The nanobody in this example covers a mixed patch of its target, ribosome-binding factor A from a member of the Patescibacteria group. The middle of the patch is strand surface, where greasy side chains alternate with threonines. Around it lie a loop, the end of a helix, and a second helix rich in charged residues. A good binder therefore has to be nonpolar in some places and polar in others.

Every structure and every binding effect described here is computed, not measured, and whether any of these designs really binds is unknown.

Target sequence: MFKKEKSQRQKRVSELIRQIASDFINTETNKTSLITVTHVDVAPNLSQAVLFVTVFPESAEESALNFLKRKRSEIKHAVKKNTKMKRIPFFDFEIDQGEKNHQKIEEISIKSRSKK

Starting nanobody: QVQLVESGGGLVQAGGSLRLSCAASGSGVEILVMGWYRQAPGKQRELVAVINSGGNTFYADSVEGRSTISSDNAKNTVYLQLSSLKPEDTAVYYCNAGPPPLSDWSNLRQYWGQGTQVTVSS

This is the structural model for those sequences.
């Protein structure tokens, strides 16, 4: 069986990082956009973590990613301060294209039914 | 599934204030964003204010500076404080919960309350 699934440890670490990063963003943003961390992918060896975000309005995506990248060290510190993790991963940030694609597919499906 | 019940609407004089409440109950998928939309007669439903699970907020330009959204996790309740109310704020206000907003499209994977009427008289 070669099904690739994250371990229970990876799932637990991913959710912990998501919560801490979400709280940090709330305290540090100037509230010009809504930045939501939808999920976190953590490498098995904890060397890297990717935080996937949505940004509203969509026009604020670039500035939000730049903000997050500038705050990378502070996010790492918040995770270190609020956990007992021995190794704190390098954080990278990406727009959650999966969520955007999911909503796009739902929109197309509804419009095609109504245009009959 | 998740049920949303709004309260706090009513008739208020221009310049007045109201506090809307939305109590969530039931079980369902993870809700990342909650908030308020409104619809005036003959107009499309529009976003008023939203708050995500981390506490980050977003306000429509029409209510910026005159509204505050907040949450009380112990009570599973989201509040919208409206102040300096104008006749243009007259609408049915709907509580909403679901995935993060990405566009005007919001009809799938969303929970809606039945709405509470806010009427602002001059």
């Amino acid at each position: 069986m070669f099904k690739k699934e994250k371990s229970q440890r990876q799932k637990r670490v991913s959710e912990l990082i998501r919560q801490i990063a979400s709280d940090f963003i709330n305290t540090e943003t100037n509230k010009t956009s809504l930045i939501t961390v939808t999920h976190v992918d953590v490498a098995p060896n904890l060397s890297q973590a990717v935080l996937f975000v949505t940004v509203f309005p969509e026009s604020a995506e670039e500035s939000a990613l730049n903000f997050l990248k500038r705050k990378r060290s502070e996010i790492k510190h918040a995770v270190k301060k609020n956990t007992k993790m021995k190794r704190i991963p390098f954080f990278d940030f990406e727009i959650d294209q999966g969520e955007k694609n999911h909503q796009k597919i739902e929109e197309i499906s509804i419009k095609s039914r109504s245009k009959k | 599934q998740v049920q949303l019940v709004e309260s706090g609407g009513g008739l208020v004089q221009a310049g007045g204030s109201l506090r809307l409440s939305c109590a969530a109950s039931g079980s369902g998928v993870e809700i990342l964003v909650m908030g308020w939309y409104r619809q005036a007669p003959g107009k499309q439903r529009e976003l008023v204010a939203v708050i995500n699970s981390g506490g980050n907020t977003f306000y429509a330009d029409s209510v910026e500076g005159r509204s505050t959204i907040s949450s009380d996790n112990a009570k599973n309740t989201v509040y919208l404080q409206l102040s300096s109310l104008k006749p243009e704020d007259t609408a049915v206000y709907y509580c909403n919960a679901g995935p993060p907003p990405l566009s005007d499209w919001s009809n799938l994977r969303q929970y809606w309350g039945q709405g509470t009427q806010v009427t602002v008289s001059s």

Numbers simply count along each chain, so the nanobody's do not follow an antibody numbering scheme. In the starting model, CDR2 does much of the work. Binder N52 packs on target L34 and hydrogen-bonds to T36 and to the backbone of I35, while binder F58 packs on target S33, F56 and P57. From the framework, L47 also reaches F56. CDR3 spreads over the rest: P100 lies on T36, T38 and T54, R109 forms salt bridges with E99 and E106, and W105 packs on E107. This design is the first reference, and each mutant is compared with the best design so far.

The first mutant, G98->L/W105->R, is predicted to be advantageous, and it becomes the reference. Both edits are in CDR3. G98 has no steady target contact, whereas L98 packs on target E99; W105 packs on E107, whereas R105 packs on H39 and F52. The whole binder also sits differently on the target. Arginine's charge may suit this polar edge better than tryptophan's bulk, but the two edits are not separated.

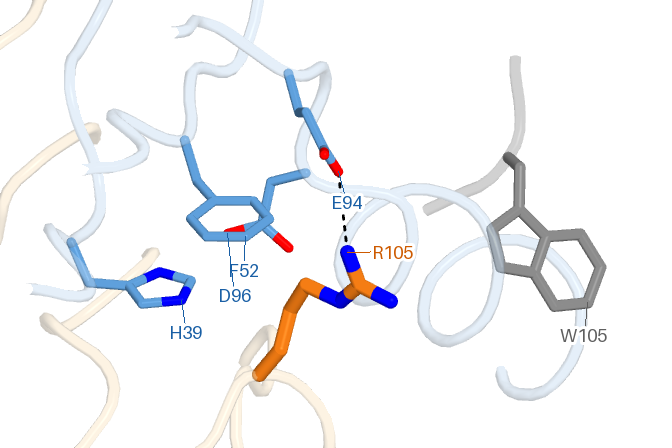
W105->R in close-up, with the old side chain gray, the new one orange and target residues H39, F52, E94 and D96 blue. Each close-up shows one of several predicted models, with close polar atoms joined by dashes; only those that persist from model to model count as bonds in the text.

Next comes V50->D/N56->Y, in CDR2. The pair is predicted to be severely damaging, and the reference stays. V50 packs on target L34 and F56, and N56 packs on N26; the mutant has no reliable modelled placement in which to compare contacts. A likely reason is that D50 brings a negative charge to a nonpolar spot, though Y56 may contribute.

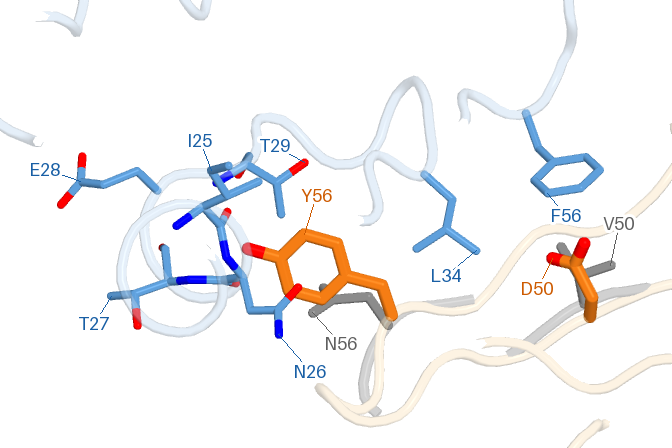
N56->Y and V50->D near target residues I25, N26, T27, E28, T29, L34 and F56.

The mutant N52->V/F58->M is also predicted to be severely damaging, so the reference is kept. N52 hydrogen-bonds to target N26 and T36 while packing on L34, and F58 packs on F56 and P57. Valine cannot make the hydrogen bonds of asparagine's side chain, and methionine is not aromatic; either loss could matter. Again the model offers no dependable pose.

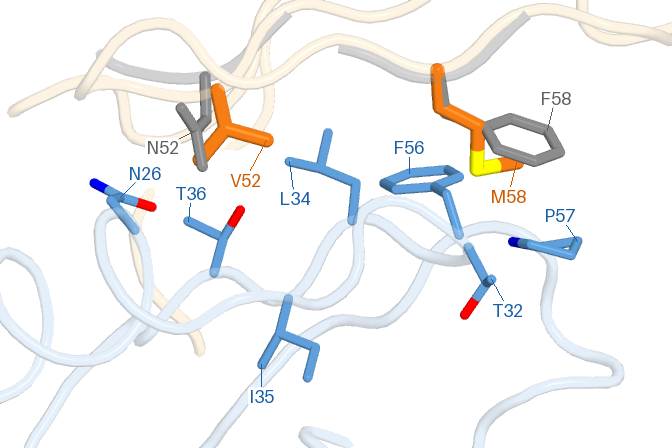
F58->M and N52->V near target residues N26, T32, L34, I35, T36, F56 and P57.

A single CDR3 edit, P100->V, is predicted to be tolerated, with almost no change, and is not carried forward. In the current pose neither P100 nor V100 touches the target steadily. Elsewhere, N52 gains packing on target T36 and F58 on T32, but N52 loses its hydrogen bond to N26. These small exchanges may roughly cancel.

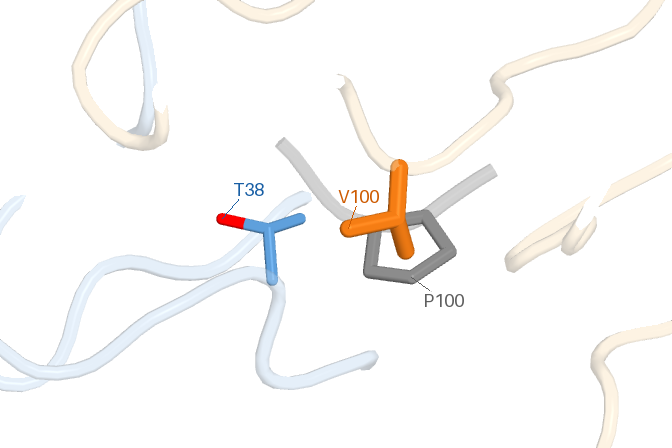
P100->V in close-up, with target residue T38.

The mutant F58->Y/L98->F joins a CDR2 edit to a CDR3 edit and is predicted to be severely damaging; the reference does not change. F58 packs on target F56 and P57, and L98 on E99, but the mutant's pose is too uncertain to show what replaces them. Tyrosine adds a polar hydroxyl beside nonpolar neighbors, and phenylalanine is bulkier than leucine. Which edit does the harm is unresolved.

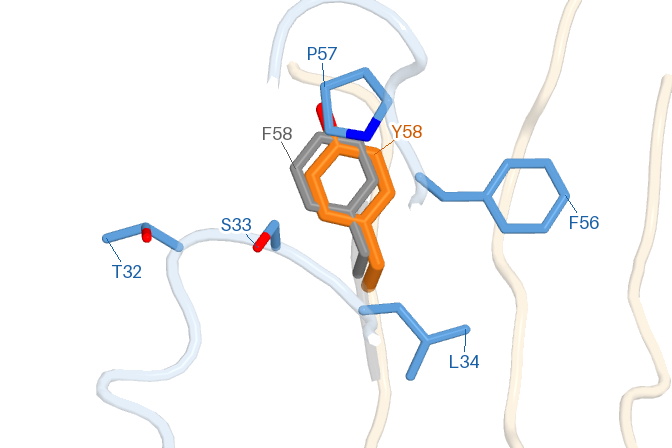
F58->Y near target residues T32, S33, L34, F56 and P57.

P99->S, alone in CDR3, is predicted to be strongly advantageous and becomes the new reference. Neither P99 nor S99 has a steady contact with the target, so any benefit is presumably indirect. N52 now packs on target T36, F58 on T32, and L98 on T54. The first two contacts also appeared with P100->V, without a clear gain, so they alone do not account for this result.

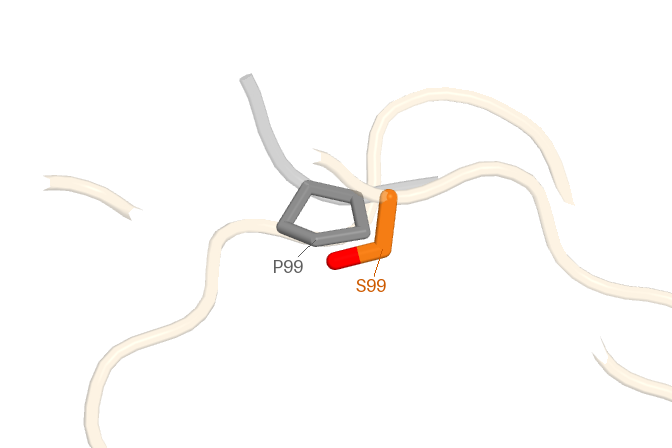
P99->S in close-up, where no target residue is close enough to be drawn.

With L98->I/R105->K, both in CDR3, the mutant is predicted to be damaging, and the reference remains. L98 packs on target T54 and F56; I98 keeps only F56. R105 has a salt bridge with E15, packs on R18 despite the like charges, and hydrogen-bonds to the backbone of T38, while K105 has no steady contact. The pose shifts as well, and binder D104 gains a salt bridge with K6 but comes close to the like-charged D41. Keeping the positive charge at 105 evidently does not guarantee arginine's contacts.

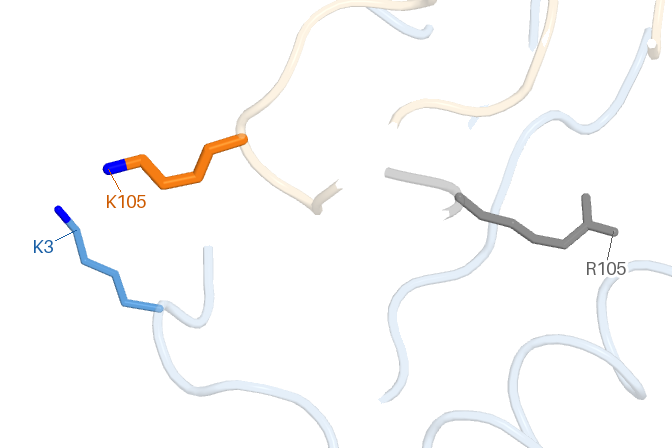
R105->K in close-up, with target residue K3.

P100->V returns in P100->V/N107->L, a CDR3 pair predicted to be advantageous, and this mutant becomes the reference. None of the old or new side chains touches the target steadily, and R105 even loses its salt bridge with E15. The contacts do not explain the gain. P100->V alone made little difference in an earlier background, which leaves N107->L, or the combination, as a possible source.

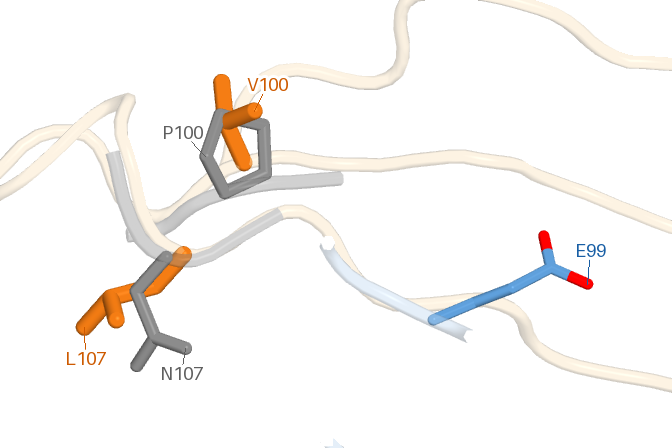
N107->L and P100->V in close-up, with target residue E99.

The mutant V29->F/G54->N, with one edit in CDR1 and one in CDR2, is predicted to be damaging, so the reference stands. Position 29 has no steady target contact before or after. G54 only grazes target N26, whereas N54 packs on it, and binder Q110 gains packing on Q103. More contact accompanies a poorer result, and nothing in the contacts says why.

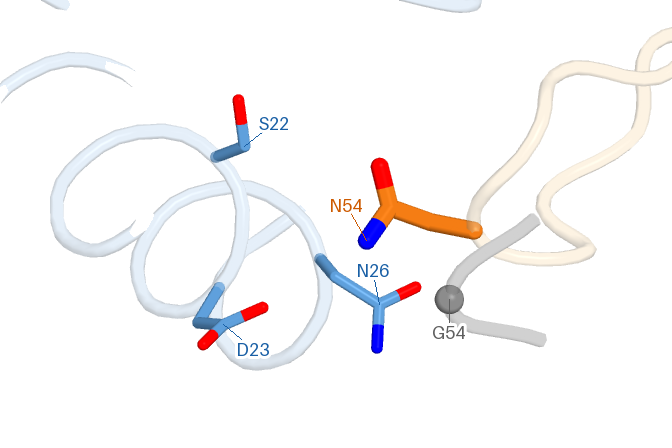
G54->N near target residues S22, D23 and N26.

For G54->H/R105->L, the prediction is severely damaging, and the reference is retained. G54 has only a marginal contact with N26, but R105 packs on target R18 and hydrogen-bonds to the backbone of T38. Leucine has no polar group with which to replace that hydrogen bond, a plausible cause, although the larger H54 may also hurt. No trustworthy pose is available for the mutant.

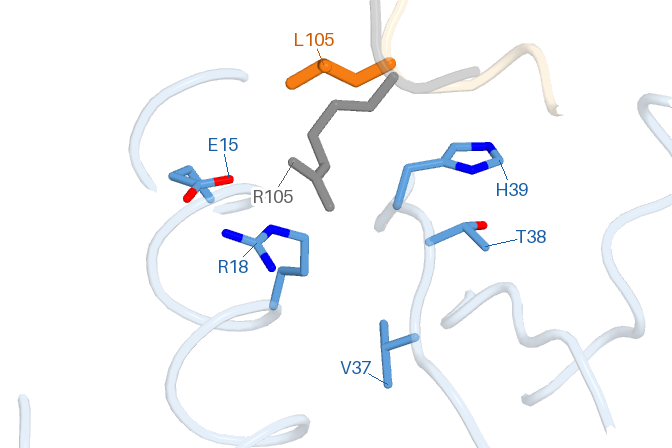
R105->L near target residues E15, R18, V37, T38 and H39.

The CDR2 mutant I51->L/F58->G is predicted to be damaging and is not adopted. I51 and L51 both make only slight contact with target L34. F58, by contrast, packs on T32, S33, F56 and P57, and G58 keeps none of this; L47 also loses its packing on F56. The missing aromatic side chain is the likelier problem, though the edits were made together.

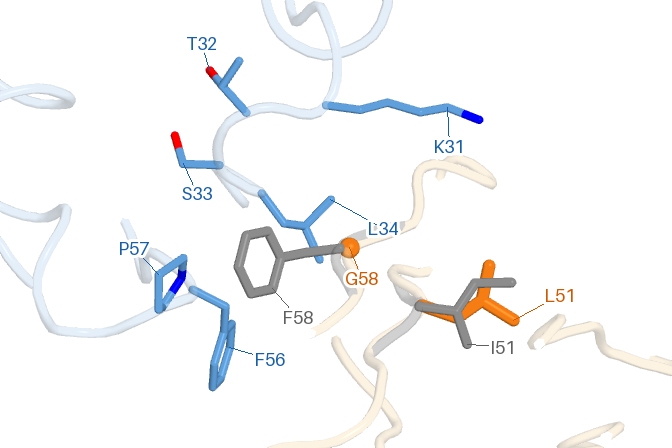
F58->G and I51->L near target residues K31, T32, S33, L34, F56 and P57.

Changing R105->Y/Q110->Y in CDR3 is predicted to be damaging, and the reference is unchanged. Y105 still packs on target R18, but the side-chain hydrogen bond to the backbone of T38 gives way to one from the binder's own backbone to H39. Y110 packs on E99 and K100, where Q110 made only slight contact with E99, and binder E30 gains a salt bridge with R18. These additions do not make up for whatever is lost, perhaps including arginine's polar reach.

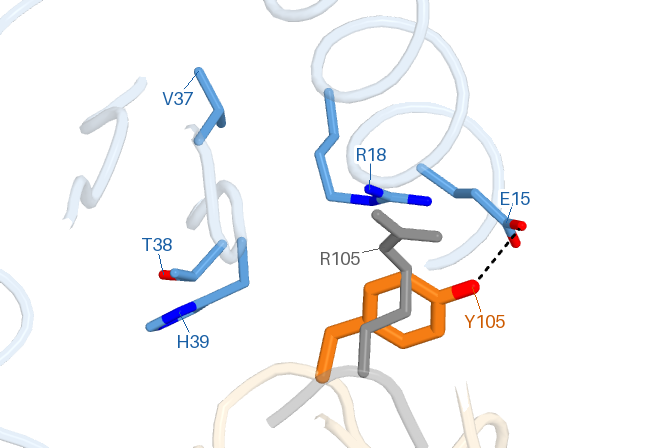
R105->Y near target residues E15, R18, V37, T38 and H39.

The mutant F58->W/L108->Q is predicted to be severely damaging; the reference holds. F58 packs on target T32, S33, F56 and P57, and L108, in CDR3, packs on T38, D96 and G98. Tryptophan is aromatic but larger, and glutamine is polar where leucine is greasy. Either change might disturb the fit, and the model finds no settled arrangement for the pair.

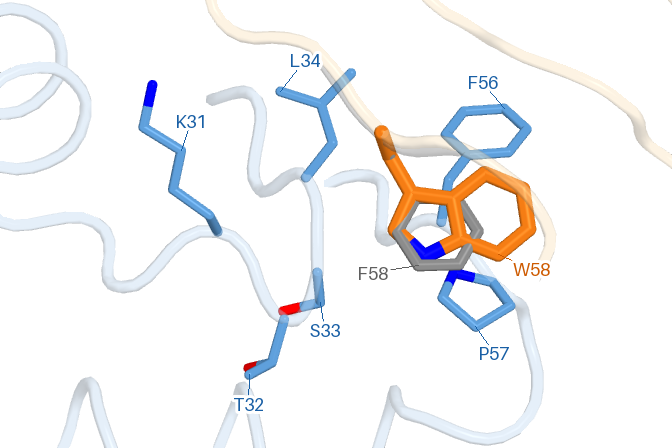
F58->W near target residues K31, T32, S33, L34, F56 and P57.

N52->G/L108->K is likewise predicted to be severely damaging and is left behind. Glycine removes the side chain that hydrogen-bonds to target N26 and T36, and G52 ends up only brushing I108 and S112. K108 gives up leucine's packing for a salt bridge with E106. The binder adopts a different pose, in which one new charge pair evidently does not compensate for the contacts lost.

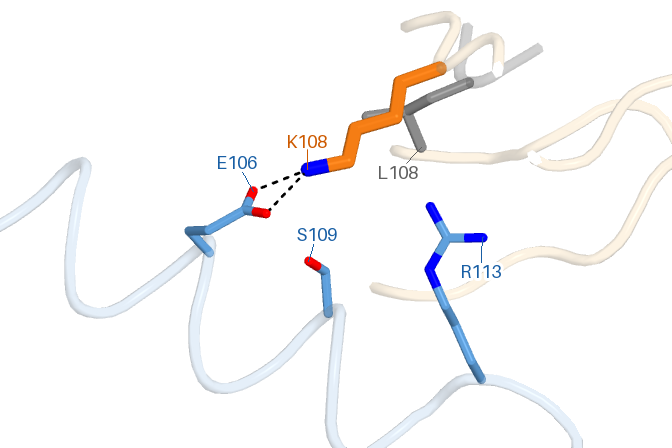
L108->K near target residues E106, S109 and R113.

F58->Q, made alone, is predicted to be severely damaging, and the reference survives. F58's packing on target T32, S33, F56 and P57 disappears, leaving Q58 with a faint contact to I105. As the pose shifts, L47 loses F56, V50 loses L34, and N56 loses its hydrogen bond to the backbone of N26. Here the effect belongs to one edit: a polar, nonaromatic side chain seems a poor substitute in this greasy spot.

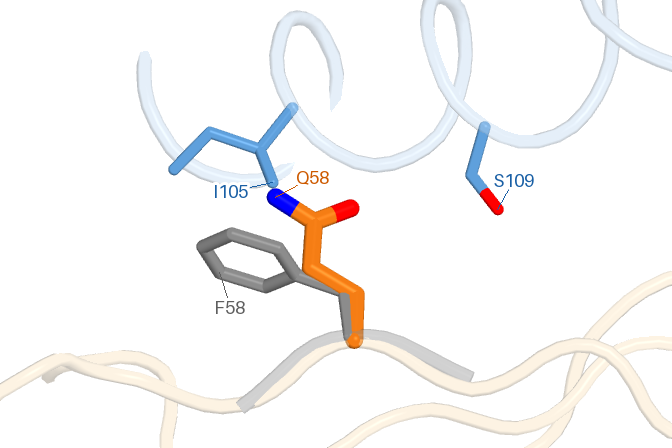
F58->Q near target residues I105 and S109.

Finally, I51->A/R109->I is predicted to be severely damaging, so the reference is not replaced. Both original residues touch the target only lightly, I51 at L34 and R109 at H102. Alanine is smaller than isoleucine, and isoleucine lacks arginine's charge, but such slight contacts do not explain so large an effect, and the mutant's pose is unreliable.

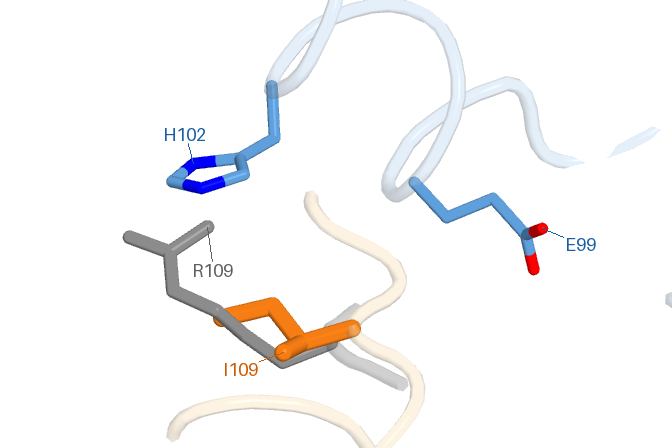
R109->I near target residues E99 and H102.

The best design is therefore the P100->V/N107->L mutant, which also carries L98, S99 and R105. It is predicted to be far better than the starting nanobody.

Final nanobody: QVQLVESGGGLVQAGGSLRLSCAASGSGVEILVMGWYRQAPGKQRELVAVINSGGNTFYADSVEGRSTISSDNAKNTVYLQLSSLKPEDTAVYYCNALSVPLSDRSLLRQYWGQGTQVTVSS

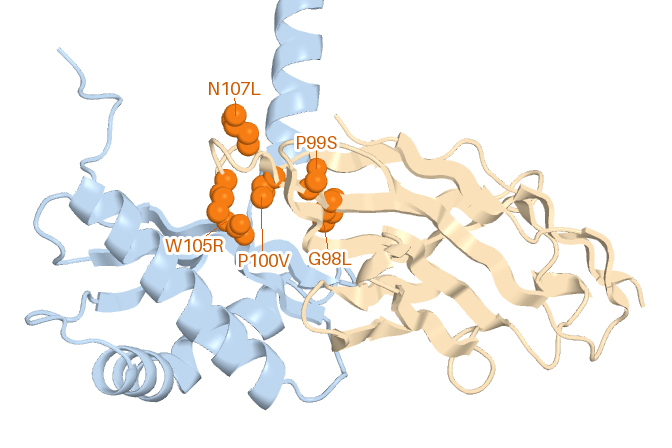
The whole final complex, with the target pale blue, the binder pale orange and the side chains that differ from the start shown as orange spheres.

For this target, the predictions favor a nonpolar CDR2 anchored by phenylalanine at 58, against T32, S33, F56 and P57. Every replacement tried there, Y, W, M, G or Q, accompanies a poorer result, though only Q was tested alone. V50 supports the same greasy area, beside L34 and F56, and a buried charge there is best avoided. Position 52 favors asparagine, whose side chain both packs on L34 and hydrogen-bonds to N26 and T36; V and G fared badly, each alongside another edit.

In CDR3, leucine at 98 suits T54 and F56, and leucine at 108 suits T38, D96 and G98. Their replacements did worse, always in pairs. Position 105 favors arginine, which packs on R18 and hydrogen-bonds to the backbone of T38; K, L and Y all came with losses, so neither charge nor bulk alone seems enough. Serine at 99 helps without touching the target, a reminder that residues behind the interface can matter. The benefit of V100 with L107 is best treated as belonging to the pair. Extra contacts are no safe guide by themselves: asparagine at 54 and tyrosine at 110 both add some, in mutants that are predicted to bind less well.